User: The target is a DUF35 domain-containing protein from Burkholderiales, and the binder is a 67-residue minibinder.

Target sequence: MTANDGETQEWQKCAHCGRAIPAMPRYPRAICDVCCALLTDASGRRVAFVNEDAFGGLTGFYVGTEPPEPYLLHECFIGAAVFHAQEGRFGGVVVQADLP

Starting design: QFFYNNPGDPRMNAVRFIIKLLKRIEEGEELSELDLKEIKMFLRYLKRRGFRFIYRVLKKLYRVLTQ

This is the structural model for those sequences.
Amino acid sequence: MTANDGETQEWQKCAHCGRAIPAMPRYPRAICDVCCALLTDASGRRVAFVNEDAFGGLTGFYVGTEPPEPYLLHECFIGAAVFHAQEGRFGGVVVQADLP
Amino acid sequence: QFFYNNPGDPRMNAVRFIIKLLKRIEEGEELSELDLKEIKMFLRYLKRRGFRFIYRVLKKLYRVLTQ
């Protein structure tokens, strides 16, 4: 990968669309926020993931529902492509393409 | 920024990172090479956001953790 000099932003590609995103060595198959906005459950219903609170936790829900309908799986989809949502090691939401 | 583009407040992203790190330090967990790299990249994020106090604190902590 690139040399770590502390001044230059390292980049990687979104694992779905190829858009440049900041490098995440722990999450080499991460997808960008634009692709995250397309995620669905297996039936094509839009889902989203957030941290549960300030201390972390991963919470999924069906977009547009009121009150939010929980989405209890971490597997999610864009068409036939499969992804897995997880809480990052130091918080945040990370969605990665599945390993081949 | 991926783990900094959570739809919440950017300050909450920074707070969450610090909370998770401090908890691991308190529990005596050894930080891996990936952990240290992730902390270093978070320092760049803090610098770009202008979170000067948090940046200085974490930078000093990083130096201790890598000693």
């Amino acid at each position: 990968m690139t040399a770590n000099d502390g001044e230059t932003q390292e980049w990687q590609k979104c694992a779905h669309c190829g858009r440049a995103i900041p490098a995440m060595p722990r999450y080499p198959r991460a997808i960008c926020d634009v692709c995250c906005a397309l995620l669905t459950d297996a039936s094509g219903r839009r889902v989203a993931f957030v941290n549960e609170d300030a201390f972390g936790g991963l919470t999924g829900f069906y977009v547009g529902t009121e009150p939010p309908e929980p989405y209890l799986l971490h597997e999610c989809f864009i068409g036939a492509a499969v992804f897995h949502a997880q809480e990052g090691r130091f918080g945040g939401v990370v969605v990665q393409a599945d390993l081949p | 920024q991926f783990f900094y583009n959570n739809p919440g407040d950017p300050r909450m992203n920074a707070v969450r990172f610090i909370i998770k790190l401090l908890k691991r330090i308190e529990e005596g967990e050894e930080l891996s090479e990936l952990d240290l790299k992730e902390i270093k990249m978070f320092l760049r994020y803090l610098k770009r956001r202008g979170f000067r106090f948090i940046y200085r604190v974490l930078k000093k902590l990083y130096r201790v953790l890598t000693q």

How does the binder sit?

Model: The structures and binding changes described here are all computed, not measured. The binder uses two helices and its N-terminal loop. Helix 1 lies along the target's N51, A54 to G56 and E87 to G91, while helix 2 meets the target's A23, P25 and R26. Both reach the target's R89 and F90. The loop touches the target's P22, V50 and N51.

User: The binder's E29, in a loop, forms a salt bridge with the target's R89. Is E29Q a predicted upgrade over the starting design?

Model: No, it's a sideways move. Q29 makes no lasting contact with the target, so this salt bridge appears dispensable. The starting design remains the running best.

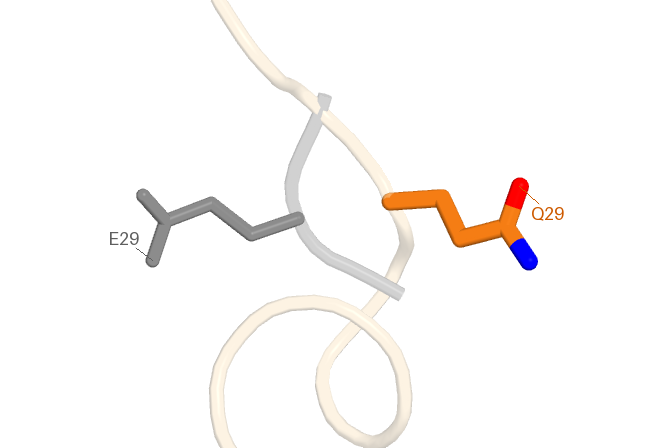
E29Q, with no target residue near enough to draw; close-ups show the old side chain in gray, the new in orange and target residues in blue. Throughout, dashed lines are the polar contacts of just the one model drawn; the description keeps to bonds found in a majority of the models.

User: F3, in the binder's N-terminal loop, only grazes the target's M24. Weaker or stronger in the prediction: the binder with F3N?

Model: Neither. The pose shifts, and N3 brushes the target's P22, C32 and D33. One set of faint contacts seems as good as another, and the mutation is not kept.

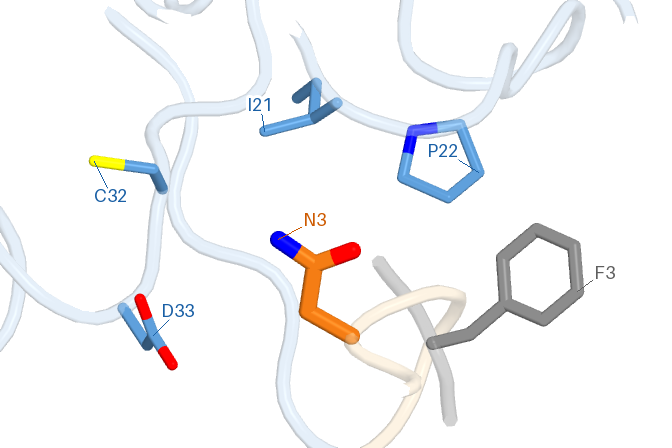
F3N with the target's I21, P22, C32 and D33.

User: The binder's F2 lightly touches the target's P22. Is the F2M variant expected to bind more tightly than the running best?

Model: No, about as tightly. M2 has the same faint contact, which suggests the aromatic ring adds little here. F2 stays.

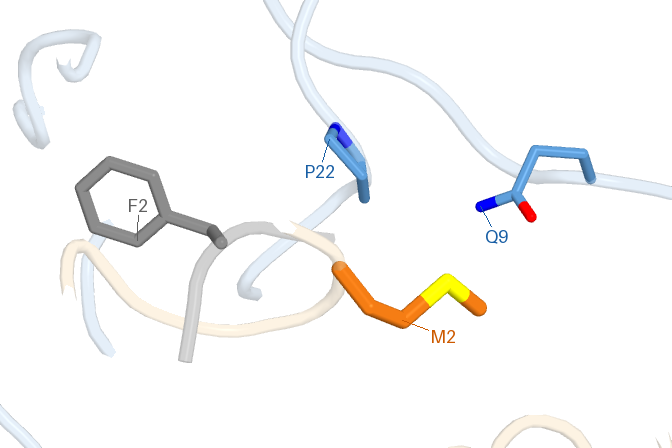
F2M with the target's Q9 and P22.

User: In the same binder loop, N6 hydrogen-bonds to the target's N51. Is N6S a computed upgrade?

Model: No, it's a sideways move, so N6 stays. The shorter serine finds no regular partner. The lost bond may be worth little because water can satisfy the same polar groups.

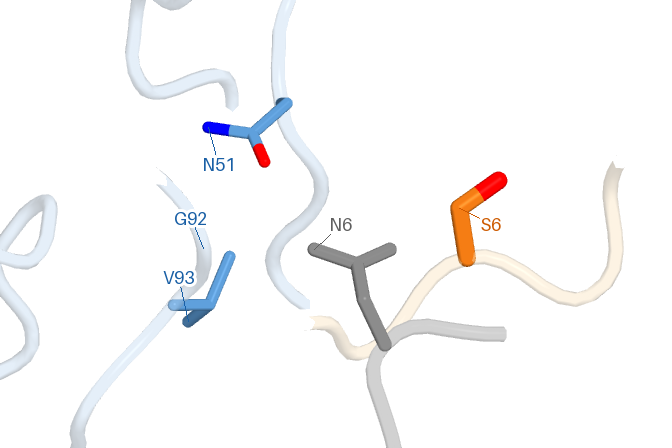
N6S with the target's N51, G92 and V93.

User: E38, on helix 2, forms a salt bridge with the target's R26 and rests against its F90. With E38W, is predicted binding weaker or stronger?

Model: Weaker, and the mutation is dropped. The variant cannot be placed reliably, so its contacts are unknown. Tryptophan removes the charge that pairs with the arginine and may be too bulky beside the target's ring.

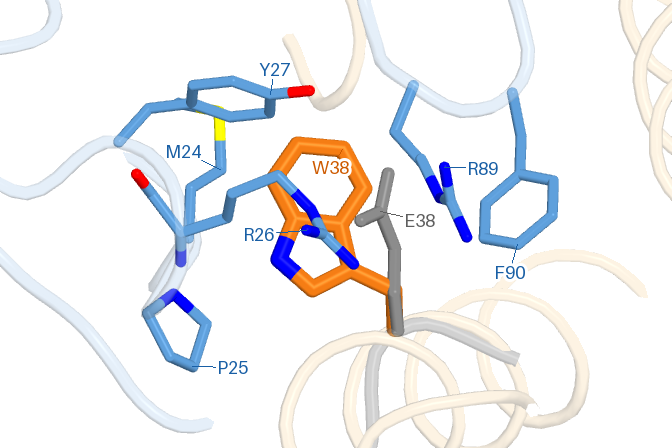
E38W laid onto the earlier pose, with the target's M24 to Y27, R89 and F90.

User: D35, also on helix 2, forms salt bridges with the target's R26 and R89 and touches its F90. Does the D35E variant bind more tightly in the model?

Model: No, far less tightly, and its pose is uncertain. Glutamate keeps the charge and adds just one methylene, so the likely lesson is that the carboxylate must sit at aspartate's reach to serve both arginines. D35 stays.

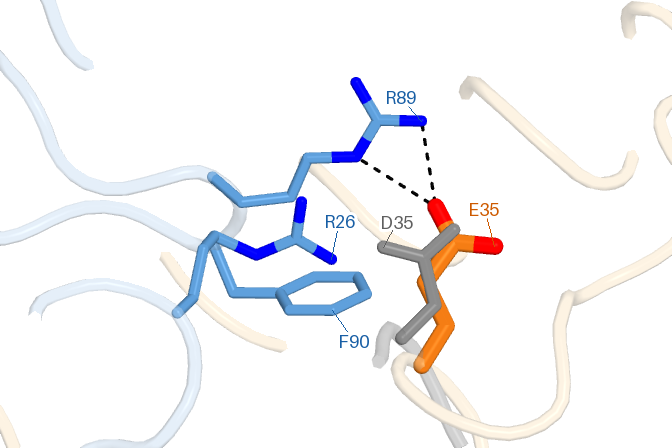
D35E with the target's R26, R89 and F90.

User: Further along helix 2, M41 leans on the target's A23. Is M41I an upgrade for predicted binding?

Model: No, it's a sideways move and is not kept. I41 touches the target's A23 and P25, but other contacts lapse, including the salt bridge from the binder's K37 to the target's E10. The gains and losses may cancel.

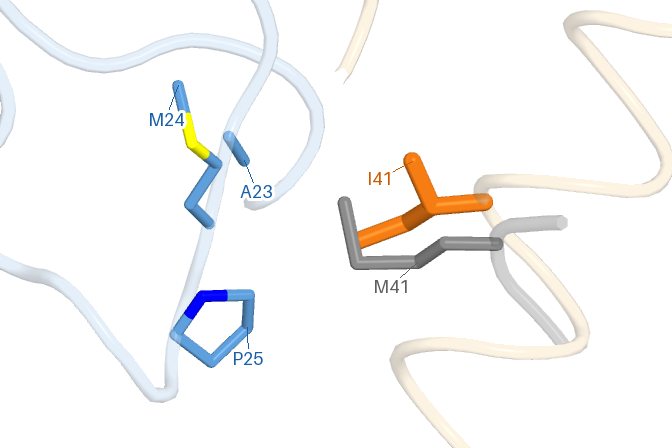
M41I with the target's A23, M24 and P25.

User: The binder's L34, on helix 2, sits against the target's P25. Weaker or stronger, as computed: the binder with L34Y?

Model: Weaker, so L34 stays. Y34 touches the target's P25 and R26, and the binder's R44 gains a hydrogen bond to the target's Q9. These added contacts do not explain the decline.

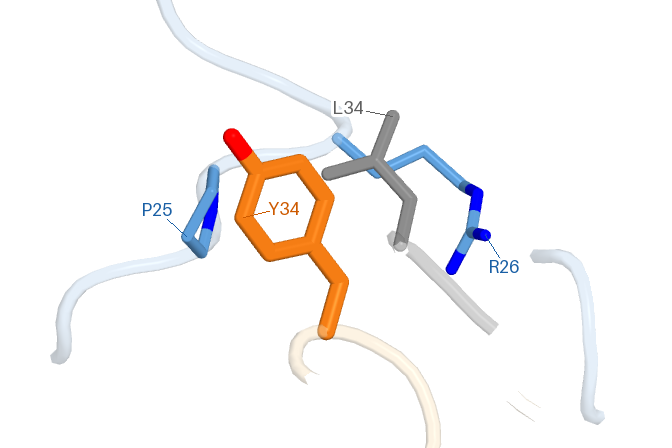
L34Y with the target's P25 and R26.

User: Back to the binder's D35, between the target's R26 and R89. Is the D35W variant predicted to bind more tightly than the running best?

Model: No, far less tightly, and no dependable pose emerges. A large neutral ring cannot replace the salt bridges and probably crowds a spot suited to a short acid. It is discarded.

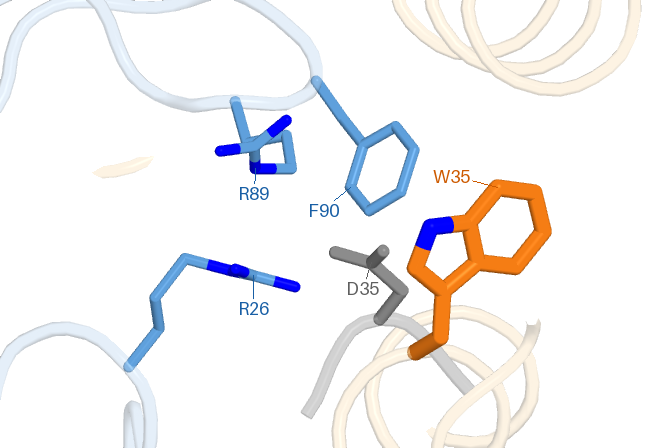
D35W with the target's R26, R89 and F90.

User: What about F2I, where the binder's phenylalanine skims the target's P22? Is that a modelled upgrade?

Model: No, another sideways move, and F2 stays. The pose shifts, I2 has no consistent contact, and the binder's R44 now meets the target's E7. Position 2 seems indifferent among the hydrophobic residues tried.

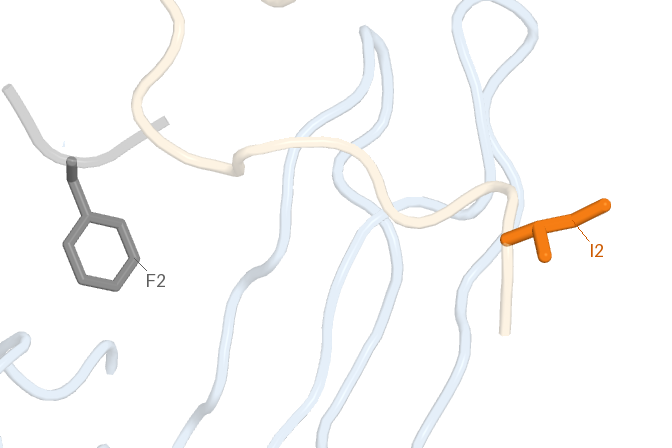
F2I, with no target residue near enough to draw.

User: R24, on helix 1, lies against the target's R89 and hydrogen-bonds to its backbone, bringing two positive charges close. Is predicted binding weaker or stronger with R24Y?

Model: Much stronger. Y24 keeps the backbone hydrogen bond and lies against both R89 and F90 of the target. Tyrosine probably helps by removing the charge repulsion while adding aromatic packing. The R24Y variant becomes the running best.

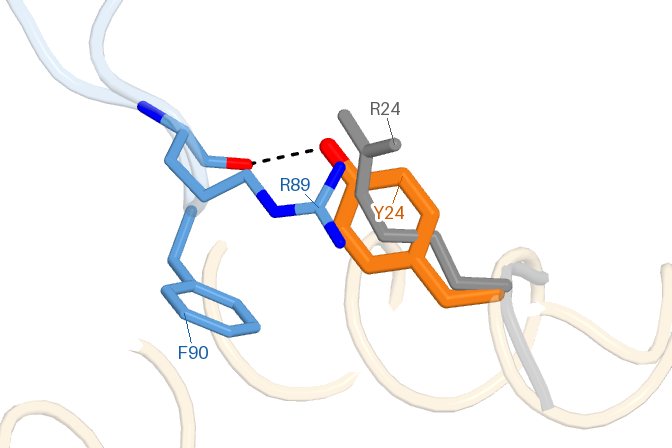
R24Y with the target's R89 and F90.

User: In this running best, the binder's L34 touches the target's P25 and R26. Is adding L34Y expected to make it bind more tightly?

Model: No, less tightly again. Y34 has the same two partners, while the binder's M41 loses touch with the target's P25. The cause is unclear, but leucine is favored in both backgrounds and stays.

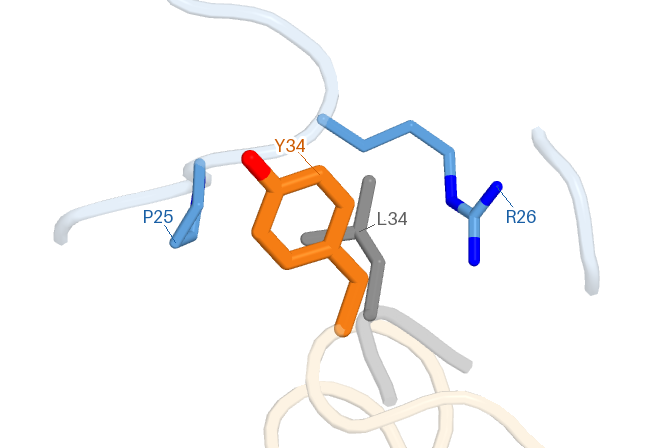
L34Y in the R24Y background, with the target's P25 and R26.

User: The binder's D35 still bridges the target's R26 and R89 beside F90. Is D35Q a predicted upgrade?

Model: No, it's a large downgrade, with no trustworthy pose, and is dropped. Glutamine is both longer and neutral. Taken with glutamate and tryptophan, it suggests this site needs a side chain that is short as well as acidic.

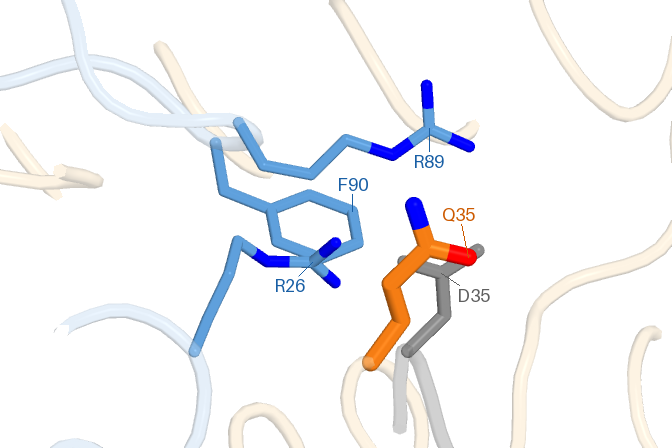
D35Q laid onto the earlier pose, with the target's R26, R89 and F90.

User: K20, on helix 1, forms a salt bridge with the target's E87 and touches its F90 and G91. The binder's M41 meets the target's A23 and P25. Weaker or stronger in the model: the binder with K20R+M41Y?

Model: Neither. R20 keeps the salt bridge and hydrogen-bonds to the backbone of the target's F55. Y41 keeps methionine's partners and hydrogen-bonds to the target's E10. The extra bonds bring no evident gain, though the two mutations could offset each other. Neither is kept.

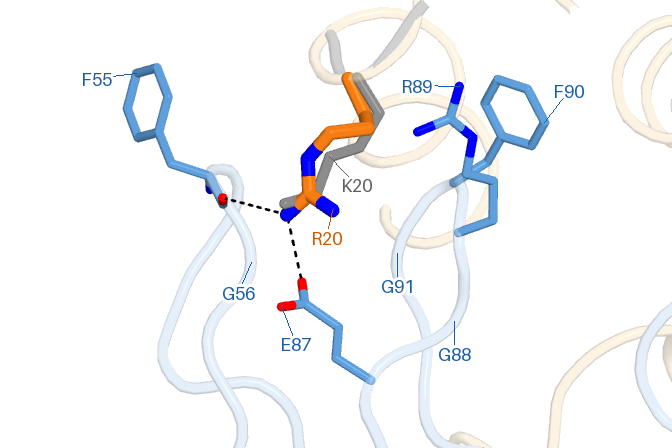
K20R with the target's F55, G56 and E87 to G91.

User: R16, on helix 1, hydrogen-bonds to the target's N51 and touches its G56 and G91. Is the R16L variant computed to bind more tightly than the running best?

Model: Yes, more tightly. L16 gives up the hydrogen bond and nestles against the target's F55, G56 and G91, while the binder's Y4 gains contacts with the target's Y27, G92 and V94. A compact nonpolar side chain probably suits this patch of ring and glycines better than a long charged one. The running best now carries R24Y+R16L.

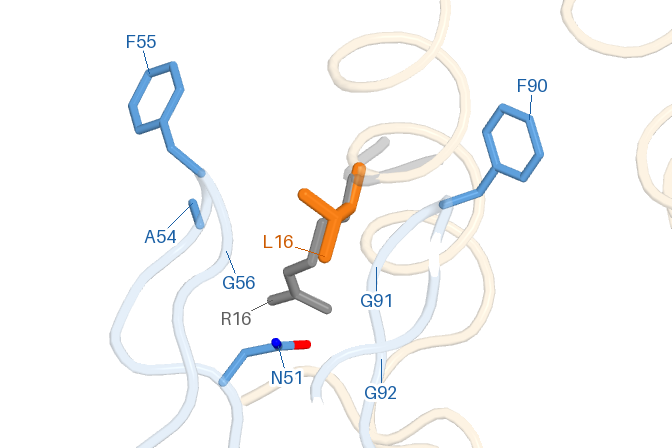
R16L with the target's N51, A54 to G56 and F90 to G92.

User: L21 on helix 1 and I39 on helix 2 both press on the target's F90. Is L21N+I39L an upgrade in the prediction?

Model: No, it's a large downgrade, and the pose is too uncertain to read. A polar asparagine may spoil the hydrophobic seat for that ring, or leucine at 39 may alter how the helices meet. The blame cannot be divided, and both are dropped.

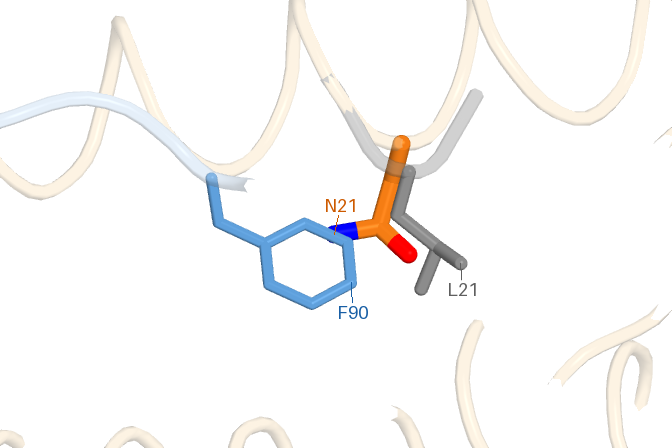
L21N with the target's F90.

User: On helix 2, K37 touches the target's P25, and M41 touches its A23 and P25. With K37I+M41V, is binding expected to be weaker or stronger?

Model: Stronger. I37 stays against the target's P25, and V41 meets its P22. Elsewhere, the binder's E38 reaches the target's Y27, and its R44 hydrogen-bonds to the backbone of the target's T8, though some contacts from the N-terminal loop lapse. Compact hydrophobic side chains plausibly suit this proline-rich stretch, but neither mutation can be credited alone. Both join R24Y+R16L in the running best.

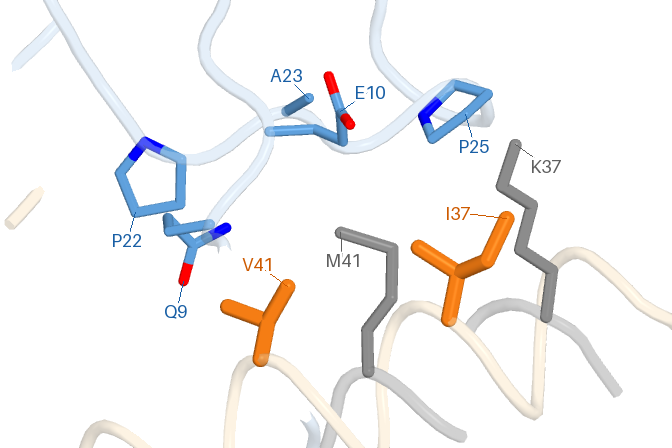
K37I+M41V with the target's Q9, E10, P22, A23 and P25.

User: The binder's L16 rests on the target's F55, G56 and G91. Does the L16Y variant bind more tightly in the prediction?

Model: No, less tightly. Y16 leaves those partners for the target's N51, D53 and A54, and the binder's R44 loses its bond to the target's T8. The ring seems too large for the spot leucine fills, so L16 stays.

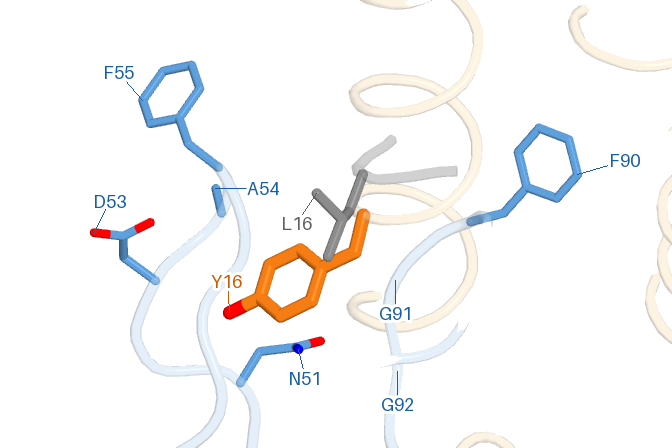
L16Y with the target's N51, D53 to F55 and F90 to G92.

User: The binder's L21 touches the target's F90, and its E29 pairs with the target's R89. Is L21A+E29D a predicted upgrade?

Model: No, it's a downgrade and is not kept. A21 still touches the ring, but D29 has no stable partner. Since E29Q loses the same salt bridge without evident cost, alanine's smaller surface is the likelier cause, although this pair does not isolate it.

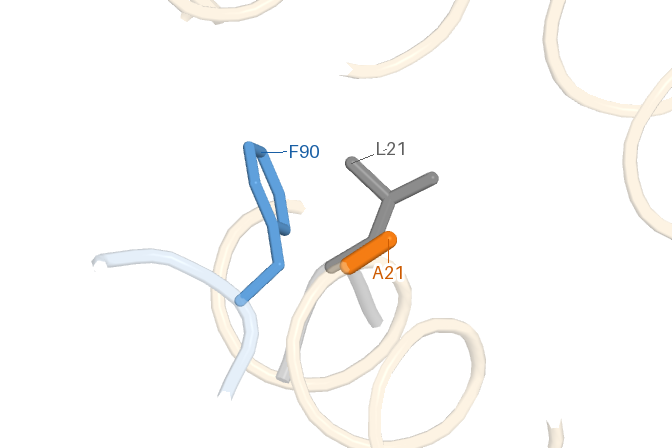
L21A with the target's F90.

User: Which design comes out best overall?

Model: The one carrying R16L+R24Y+K37I+M41V. It is predicted to bind far better than the starting design, and its modelled interface is a confident one.

Final design: QFFYNNPGDPRMNAVLFIIKLLKYIEEGEELSELDLIEIKVFLRYLKRRGFRFIYRVLKKLYRVLTQ

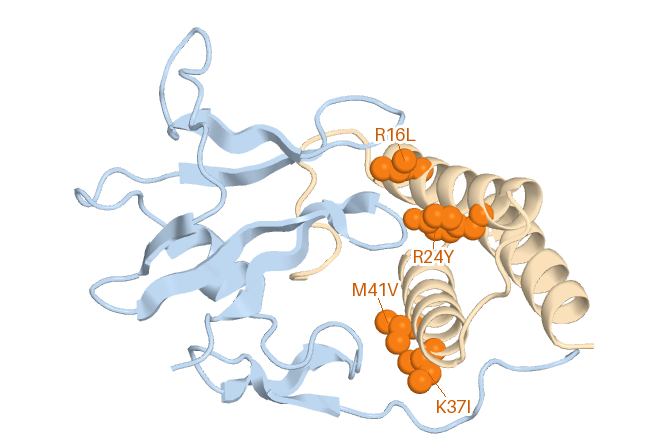
The whole final complex, with the target in pale blue, the binder in pale orange and side chains that differ from the start as orange spheres.

User: What does this target want from a binder?

Model: The predictions favor an interface built around the target's R26, R89 and F90. The binder's D35 supplies a short acid between the two arginines, and E38 adds another beside R26. Binder position 24 favors tyrosine, which hydrogen-bonds to the backbone of the target's R89 without opposing its charge. The binder's F17, L21 and I39 give the target's F90 a hydrophobic seat, while its K20 pairs with the target's E87.

On either side, the predictions favor modest nonpolar side chains on the binder: leucine at 16 against the target's F55 and glycines, and L34 with the I37 and V41 pair along the target's P22 to R26. Binder positions 2, 3, 6 and 29 tolerate the single mutations tried.

They disfavor a longer or neutral residue at binder position 35, arginine at 24, tyrosine at 16 or 34, and tryptophan at 38. A smaller or polar residue at 21 also looks risky, though that evidence comes only from paired mutations.